# Mutating a minibinder against the SBT3.7 inhibitor I9 domain

The target is the inhibitor I9 domain of subtilisin-like protease SBT3.7 from Arabidopsis thaliana.

Target sequence: VHIVYLGEKQHDDPEFVTESHHRMLWSLLGSKEEAHGSMVHSFRHGFSGFAAKLTESQAKKIADLPEVVHVIPDRFYK

Starting binder: SSSSSLKELIKERLKIIQKMTASMAEKIKQNIPDEDEKKDGLVEYQMLKRLISSIAEEVEEGEEPEEELEKIAEVLQGSVRDLLEFIDKKKQ

A model of the two together, with the target as the first chain:
């Protein structure tokens, strides 16, 4: 599992923030089904970010997106 | 070298951020009556702590540019502030 930190929320409504996380993951993975299966948790109240099941290659790709502030592994690195 | 002064700046920012988070768990439990929102708040709090620790480790490792770590730490401070504001708005 990787934590994708996006920083400041772009919308006050937490549903819109979570939807933006799904759309980003969908774009990365290529399908809605893979995005849904990958999403672990959406952070949407104090900040924007999400936890997802990503390969190291996918984590490197998402880290290069301009919206992504930082990506860290979680429990994966023991 | 000049990178050592930026390292000190990052460390001072992390200390401020850690101080801001010191009572956050208690505030979440006291201020947020809805159980689902309370759980979300505690999870977000734990993730901010995880991010703070990660930046601290990366500063010591020296593999990431310190300028990038400072930018991340600055954004992180804003997120801690914003989560505190969210918690405070739940107070009745």
């Amino acid at each position: 599992v990787h934590i994708v930190y996006l920083g400041e929320k772009q919308h006050d409504d937490p549903e819109f923030v979570t939807e933006s996380h799904h759309r980003m993951l969908w774009s990365l993975l290529g399908s809605k089904e893979e995005a849904h299966g990958s999403m672990v948790h959406s952070f949407r109240h104090g900040f924007s970010g999400f936890a997802a099941k990503l390969t190291e290659s996918q984590a490197k790709k998402i880290a290069d997106l301009p919206e992504v502030v930082h990506v860290i592994p979680d429990r994966f690195y023991k | 070298s000049s990178s050592s002064s930026l390292k000190e700046l990052i460390k001072e920012r992390l200390k401020i951020i850690q101080k801001m988070t010191a009572s956050m768990a208690e505030k979440i439990k006291q201020n947020i009556p809805d159980e689902d929102e309370k759980k979300d708040g505690l999870v977000e709090y734990q993730m901010l702590k995880r991010l703070i620790s990660s930046i601290a480790e990366e500063v010591e490792e020296g593999e990431e540019p310190e300028e990038e770590l400072e930018k991340i730490a600055e954004v992180l401070q804003g997120s801690v502030r914003d989560l505190l504001e969210f918690i405070d708005k739940k107070k009745q």

Every structure and outcome here is a model's prediction, not an experimental measurement.

## L76F and L83N

The first candidate changes two leucines in the binder's helix 3: L76, which rests on target Y5, and L83, which meets target G46. It is predicted to bind much more weakly than the starting design, which remains the incumbent.

Both replacements keep their partners, but binder V75 loses its backbone hydrogen bond to target Y5, and binder V43 leaves target F43. The larger ring may crowd Y5, or polar asparagine may suit a leucine's place poorly.

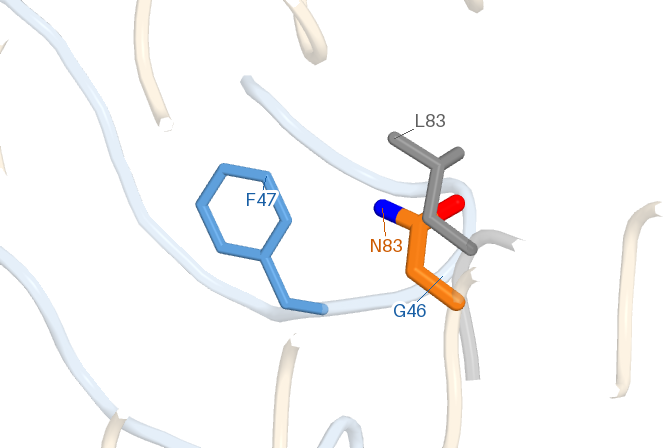
L83N beside target G46 and F47, with the old side chain gray, the new one orange and target residues blue. Throughout, dashed lines are the polar contacts of just the one model drawn; the text follows the consensus of the predictions, so the two can differ.

## I55G and F86Y

Binder I55, in helix 2, grazes target H70, while F86, in helix 3, leans on target H45. With glycine and tyrosine in their places, binding is far less likely, by the model.

The binder adopts a different pose. Its G55 has no stable partner, and Y86 lies among target I3, H41, F43, A51 and Y77, hydrogen-bonding to D74. Glycine may destabilize the helix, and the tyrosine's new contacts do not add up to a better design.

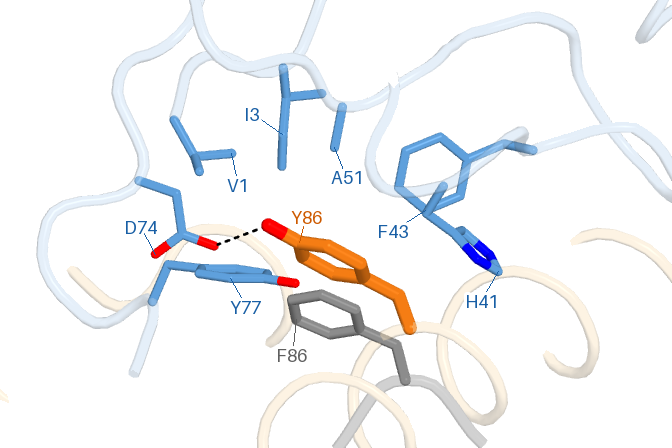
F86Y with the old binder laid onto the new pose, near target V1, I3, H41, F43, A51, D74 and Y77.

## L76E and F86Y

The same mutation beside target H45 now comes with a glutamate replacing binder L76, a neighbor of target Y5. Predicted binding is much weaker.

Binder Y86 stays on H45, but E76 makes no lasting contact. Despite some gains around target V69 and H70, binder D40 loses its bonds to target R44 and H45, and binder L48 leaves target F47. Putting a charge where leucine covered an aromatic ring is a plausible cause.

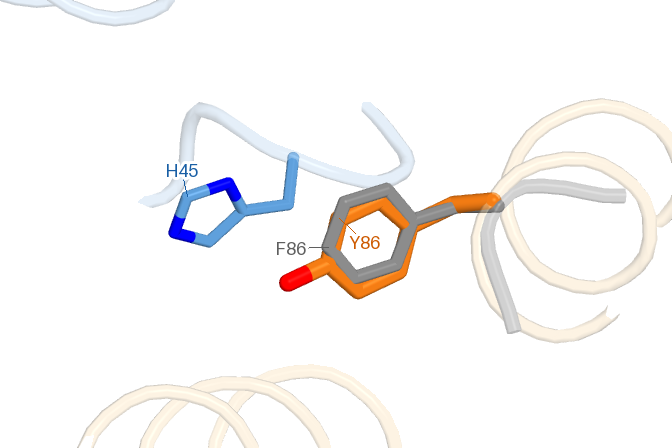
F86Y next to target H45.

## D40S and E44D

In binder helix 2, D40 forms a salt bridge with target R44 and a hydrogen bond with H45. Binder E44 lies against target F43, H45 and F47 and hydrogen-bonds to the backbone of the R44–G46 loop. Shortening both side chains makes the candidate far less likely to bind, by the model.

Serine keeps the hydrogen bond but gives up the salt bridge, and aspartate bonds to the loop's backbone only at H45. Lost charge and lost reach could both matter.

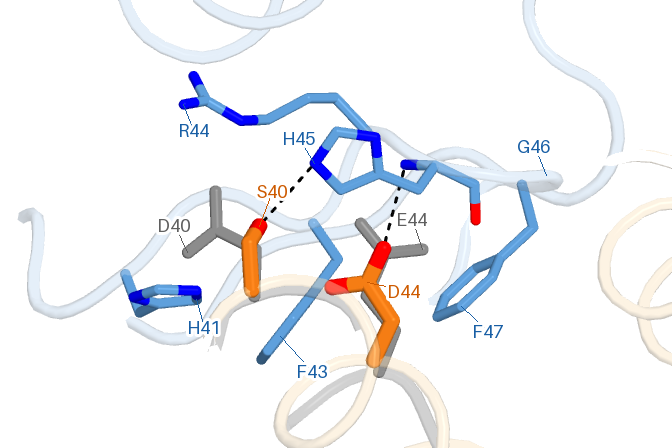
E44D and D40S facing target H41, F43, R44, H45, G46 and F47.

## E58D and L83F

This candidate shortens binder E58, which hydrogen-bonds to target H70, and enlarges binder L83, next to target G46. It is predicted to bind more weakly.

The phenylalanine adds contact with target H45, but the aspartate only brushes H70. Binder V43 and L51 also part from target F43 and I72, respectively. The missing hydrogen bond may outweigh anything the ring offers.

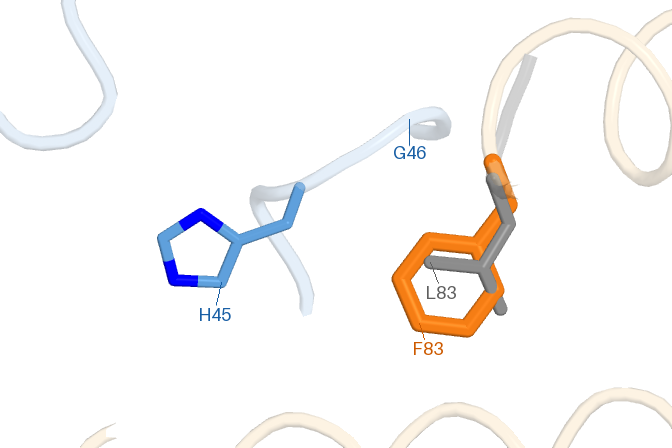
L83F alongside target H45 and G46.

## V43L and S54A

Both mutations fall in binder helix 2, where V43 touches target H41 and F43, and S54 touches target I72. By the model, the candidate is more likely to bind, and it becomes the incumbent.

The leucine touches only H41 and the alanine stays on I72, so contacts alone do not explain the gain. Both new residues favor helices more than the old ones, and alanine may be a better neighbor for a nonpolar isoleucine.

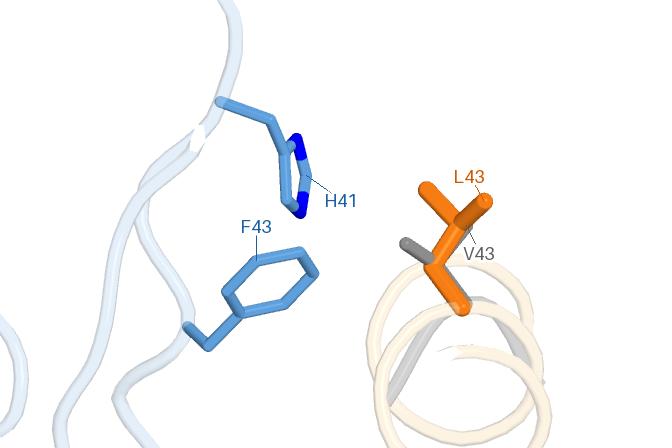
V43L near target H41 and F43.

## M47A

Binder M47 stretches from helix 2 across target I3, F43 and F47. Cutting it back to alanine tightens predicted binding, so M47A joins V43L and S54A in the incumbent.

The alanine reaches only target F43, while binder R50 now meets target I3. Methionine may have been too bulky here, with a smaller residue letting the helix settle more comfortably.

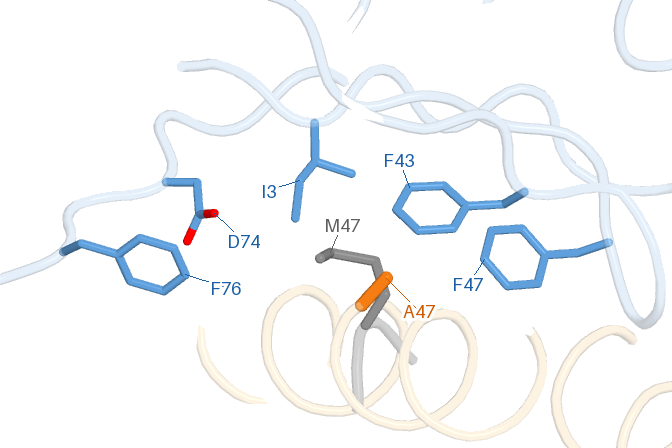
M47A with target I3, F43, F47, D74 and F76.

## A47V and S79N

Binder A47, on target F43, becomes valine. In helix 3, S79, which hydrogen-bonds to target Y5 and touches F47, becomes asparagine. The model finds this candidate less likely to bind than the incumbent.

Valine regains target I3 and F47, and asparagine adds target G7 and a hydrogen bond to the G46 backbone. However, binder D40 and V75 lose hydrogen bonds, and R50 leaves target I3. Extra bulk may be pushing neighboring contacts apart.

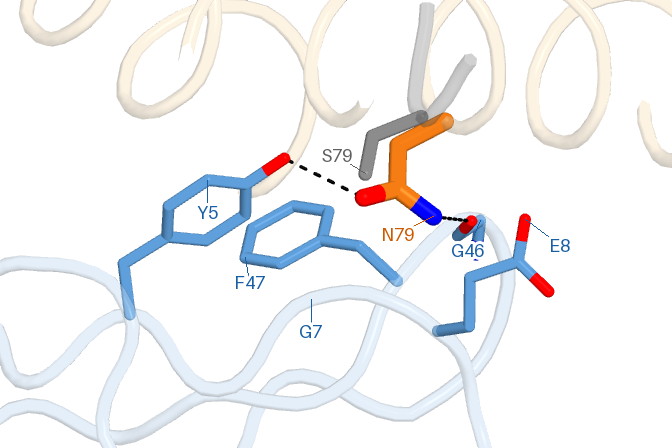
S79N among target Y5, G7, E8, G46 and F47.

## D40L and L51I

Leucine replaces binder D40, the partner of target R44 and H45, and isoleucine replaces binder L51, which sits in helix 2 against target I3, Y5 and I72. The pair weakens predicted binding.

The isoleucine keeps the same neighbors, whereas the new leucine merely skims target H41. Losing the salt bridge and hydrogen bond is the likelier explanation, though neither mutation is tested alone.

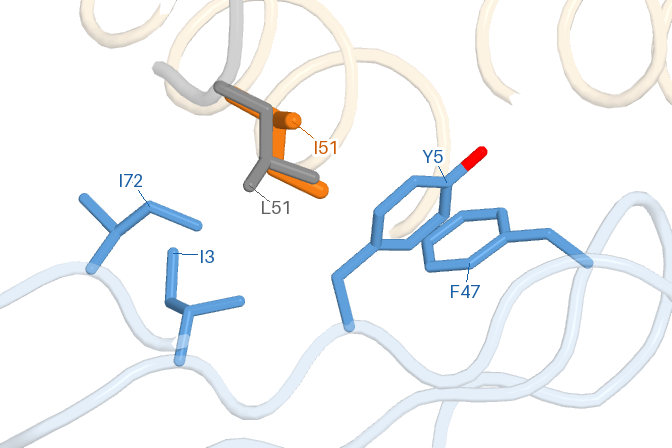
L51I against target I3, Y5, F47 and I72.

## R50K

Binder R50, in helix 2, touches target I3 and forms a salt bridge with D74. With lysine there, the candidate is about as likely to bind, by the model, and the incumbent stays.

Lysine preserves both interactions and also rests against target D74 and F76. Either positive side chain seems able to do the job.

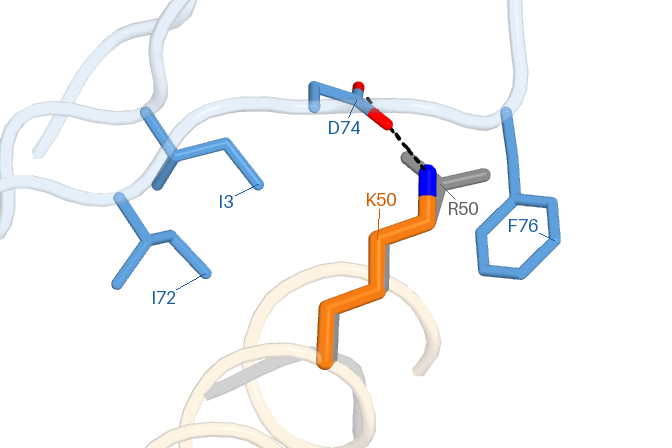
R50K near target I3, I72, D74 and F76.

## D40E and L43M

Binder D40, bonded to target R44 and H45, grows to glutamate, while binder L43, on target H41, becomes methionine. Predicted binding is essentially unchanged, and neither mutation is kept.

Both residues retain their predecessors' contacts. Set beside the serine and leucine variants, this suggests that charge matters more than exact length at binder position 40.

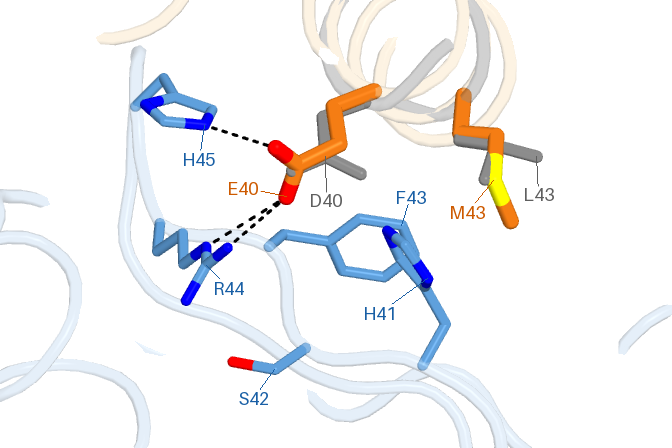
D40E and L43M beside target H41, S42, F43, R44 and H45.

## E44I

Isoleucine replaces binder E44, which lies against target F43, H45 and F47 and grips the R44–G46 backbone. This single mutation leaves the design far less likely to bind, by the model.

The binder can no longer be placed reliably on the target. An isoleucine side chain cannot accept hydrogen bonds, so the change probably removes an anchor that positions the whole interface.

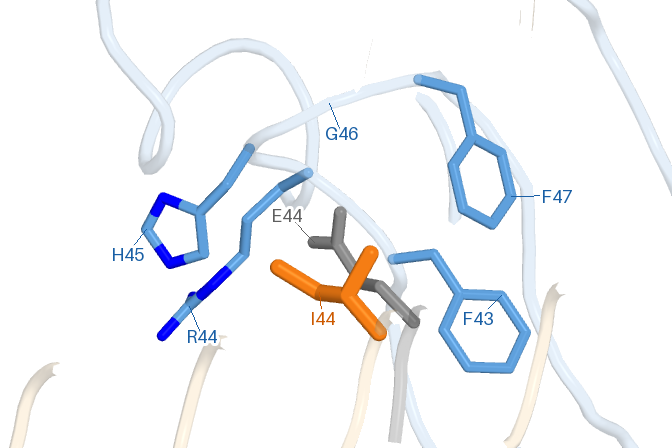
E44I laid onto the earlier design's pose, with target F43, R44, H45, G46 and F47.

## E64V

Binder E64 sits in a loop and has no persistent contact with the target. A valine there is predicted to bind about as tightly, so the incumbent stands.

The valine finds no partner either, as might be expected away from the interface.

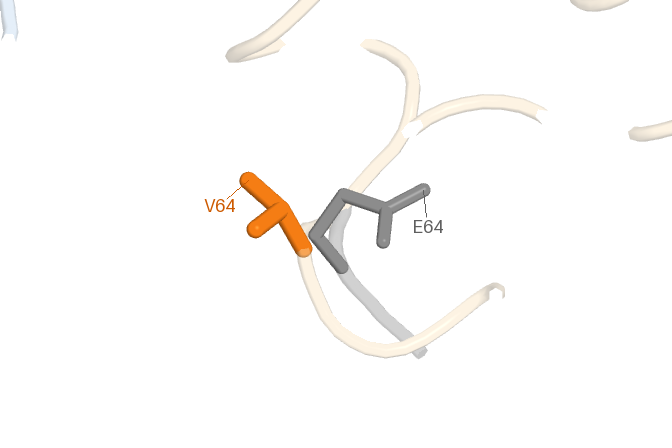
E64V, with no target residue close enough to be drawn.

## R50K and L51M

Lysine again replaces binder R50, by target I3 and D74, this time with methionine replacing binder L51, on target I3, Y5 and I72. The candidate is predicted to bind more tightly, and both mutations enter the incumbent.

Methionine spans target Y5, H70 and I72. Lysine keeps I3 and the salt bridge, and target Y77 now meets binder K50, A54 and E57. Since R50K alone made little difference, the gain probably comes from the flexible methionine, by itself or in concert with the lysine.

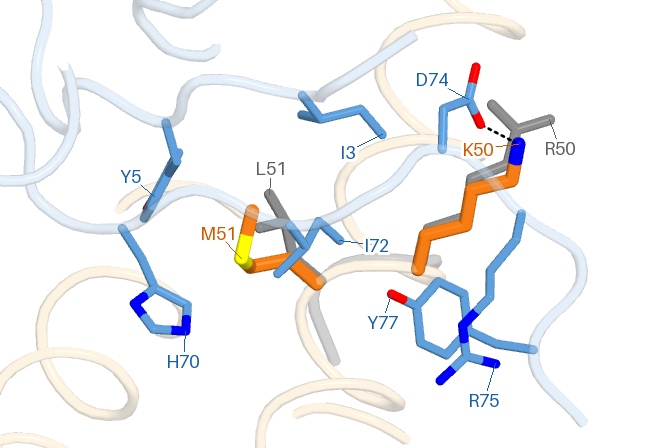
R50K and L51M with target I3, Y5, H70, I72, D74, R75 and Y77.

## E58L and I72A

Binder E58, hydrogen-bonded to target H70, becomes leucine. The binder's own I72, which reaches from helix 3 to target V69 and H70, becomes alanine. Modelled binding is much weaker.

Only glancing contacts remain at these positions, and target Y77 separates from binder K50, S53 and A54. Removing a hydrogen bond and nonpolar bulk together probably loosens this end of the interface.

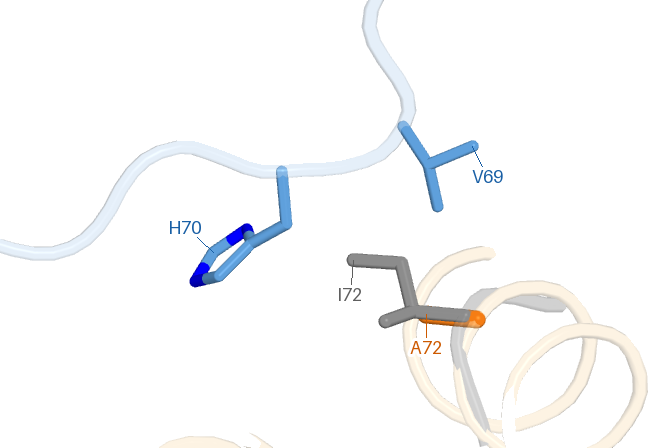
Binder I72A opposite target V69 and H70.

## S53A

In helix 2, binder S53 lies against target Y77. Changing it to alanine leaves the design no more or less likely to bind, by the model, and the incumbent keeps its serine.

Alanine makes the same contact, suggesting that the hydroxyl contributes little.

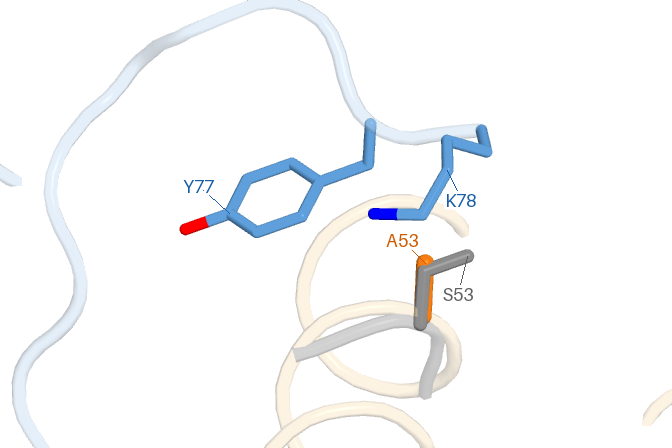
S53A beside target Y77 and K78.

## L48F and E57D

This candidate enlarges binder L48, on target F47, and shortens binder E57, which forms a salt bridge with target R75 and touches Y77. Together, these helix 2 mutations greatly weaken predicted binding.

Phenylalanine stays on F47, but aspartate holds neither of its old partners. Binder K50 and S53 also lose target Y77, and binder M51 loses target H70. The acid may be too short, the ring too large, or both.

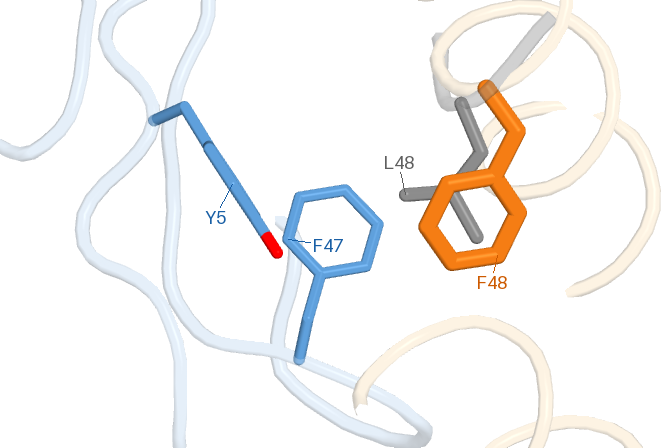
L48F near target Y5 and F47.

## E37D and A54L

Also in binder helix 2, E37 has no regular target partner, while A54 nestles against target I72 and Y77. With aspartate and leucine in their places, the model rates binding far less likely, and the incumbent holds.

The aspartate remains unengaged. Leucine keeps target I72 but loses Y77, as do binder K50 and S53, and K50 also leaves target I3. The larger side chain may take up room that Y77 needs.

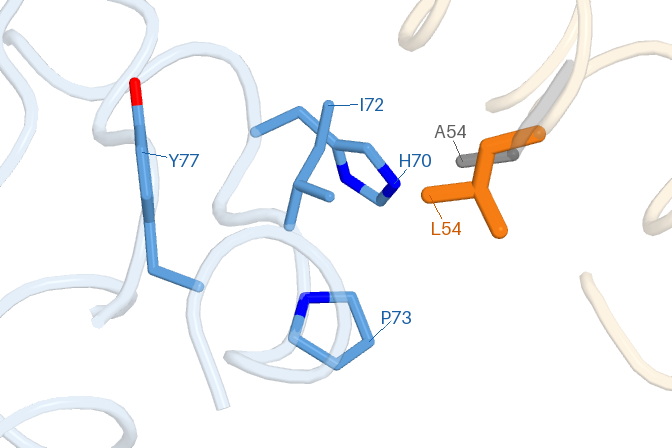
A54L with target H70, I72, P73 and Y77.

## The final design: V43L, M47A, R50K, L51M and S54A

The best design is the last incumbent, which carries these five helix 2 mutations and is predicted to bind much more tightly than the start.

Final sequence: SSSSSLKELIKERLKIIQKMTASMAEKIKQNIPDEDEKKDGLLEYQALKKMISAIAEEVEEGEEPEEELEKIAEVLQGSVRDLLEFIDKKKQ

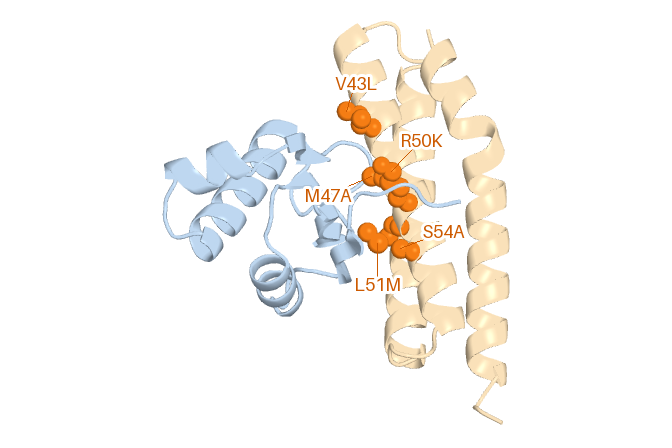
The final complex, with the target pale blue, the binder pale orange and side chains that differ from the start as orange spheres.

## What this target wants from a binder

The predictions favor acidic side chains at the target's R44–G46 loop. Glutamate at binder position 44 has the clearest support, while position 40 accepts aspartate or glutamate. Further along helix 2, the favored design has a positive residue at 50 for target D74, and glutamates at 57 and 58 to reach target R75 and H70.

Against the target's nonpolar surface, fit appears to count for more than size. The model favors alanine at binder positions 47 and 54, leucine at 43 and 48, and methionine at 51 alongside lysine at 50. In helix 3, binder I72 covers target V69 and H70, binder V75, L76 and S79 gather around target Y5, and binder L83 and F86 rest on target G46 and H45.

The changes to avoid are removing or shortening the interface acids, adding bulk at binder positions 47, 48 or 54, putting glycine in helix 2, and swapping the contacting leucines of helix 3 for polar or aromatic residues. Apart from those at positions 44 and 47, these warnings rest on paired mutations, so the blame for any one change remains uncertain.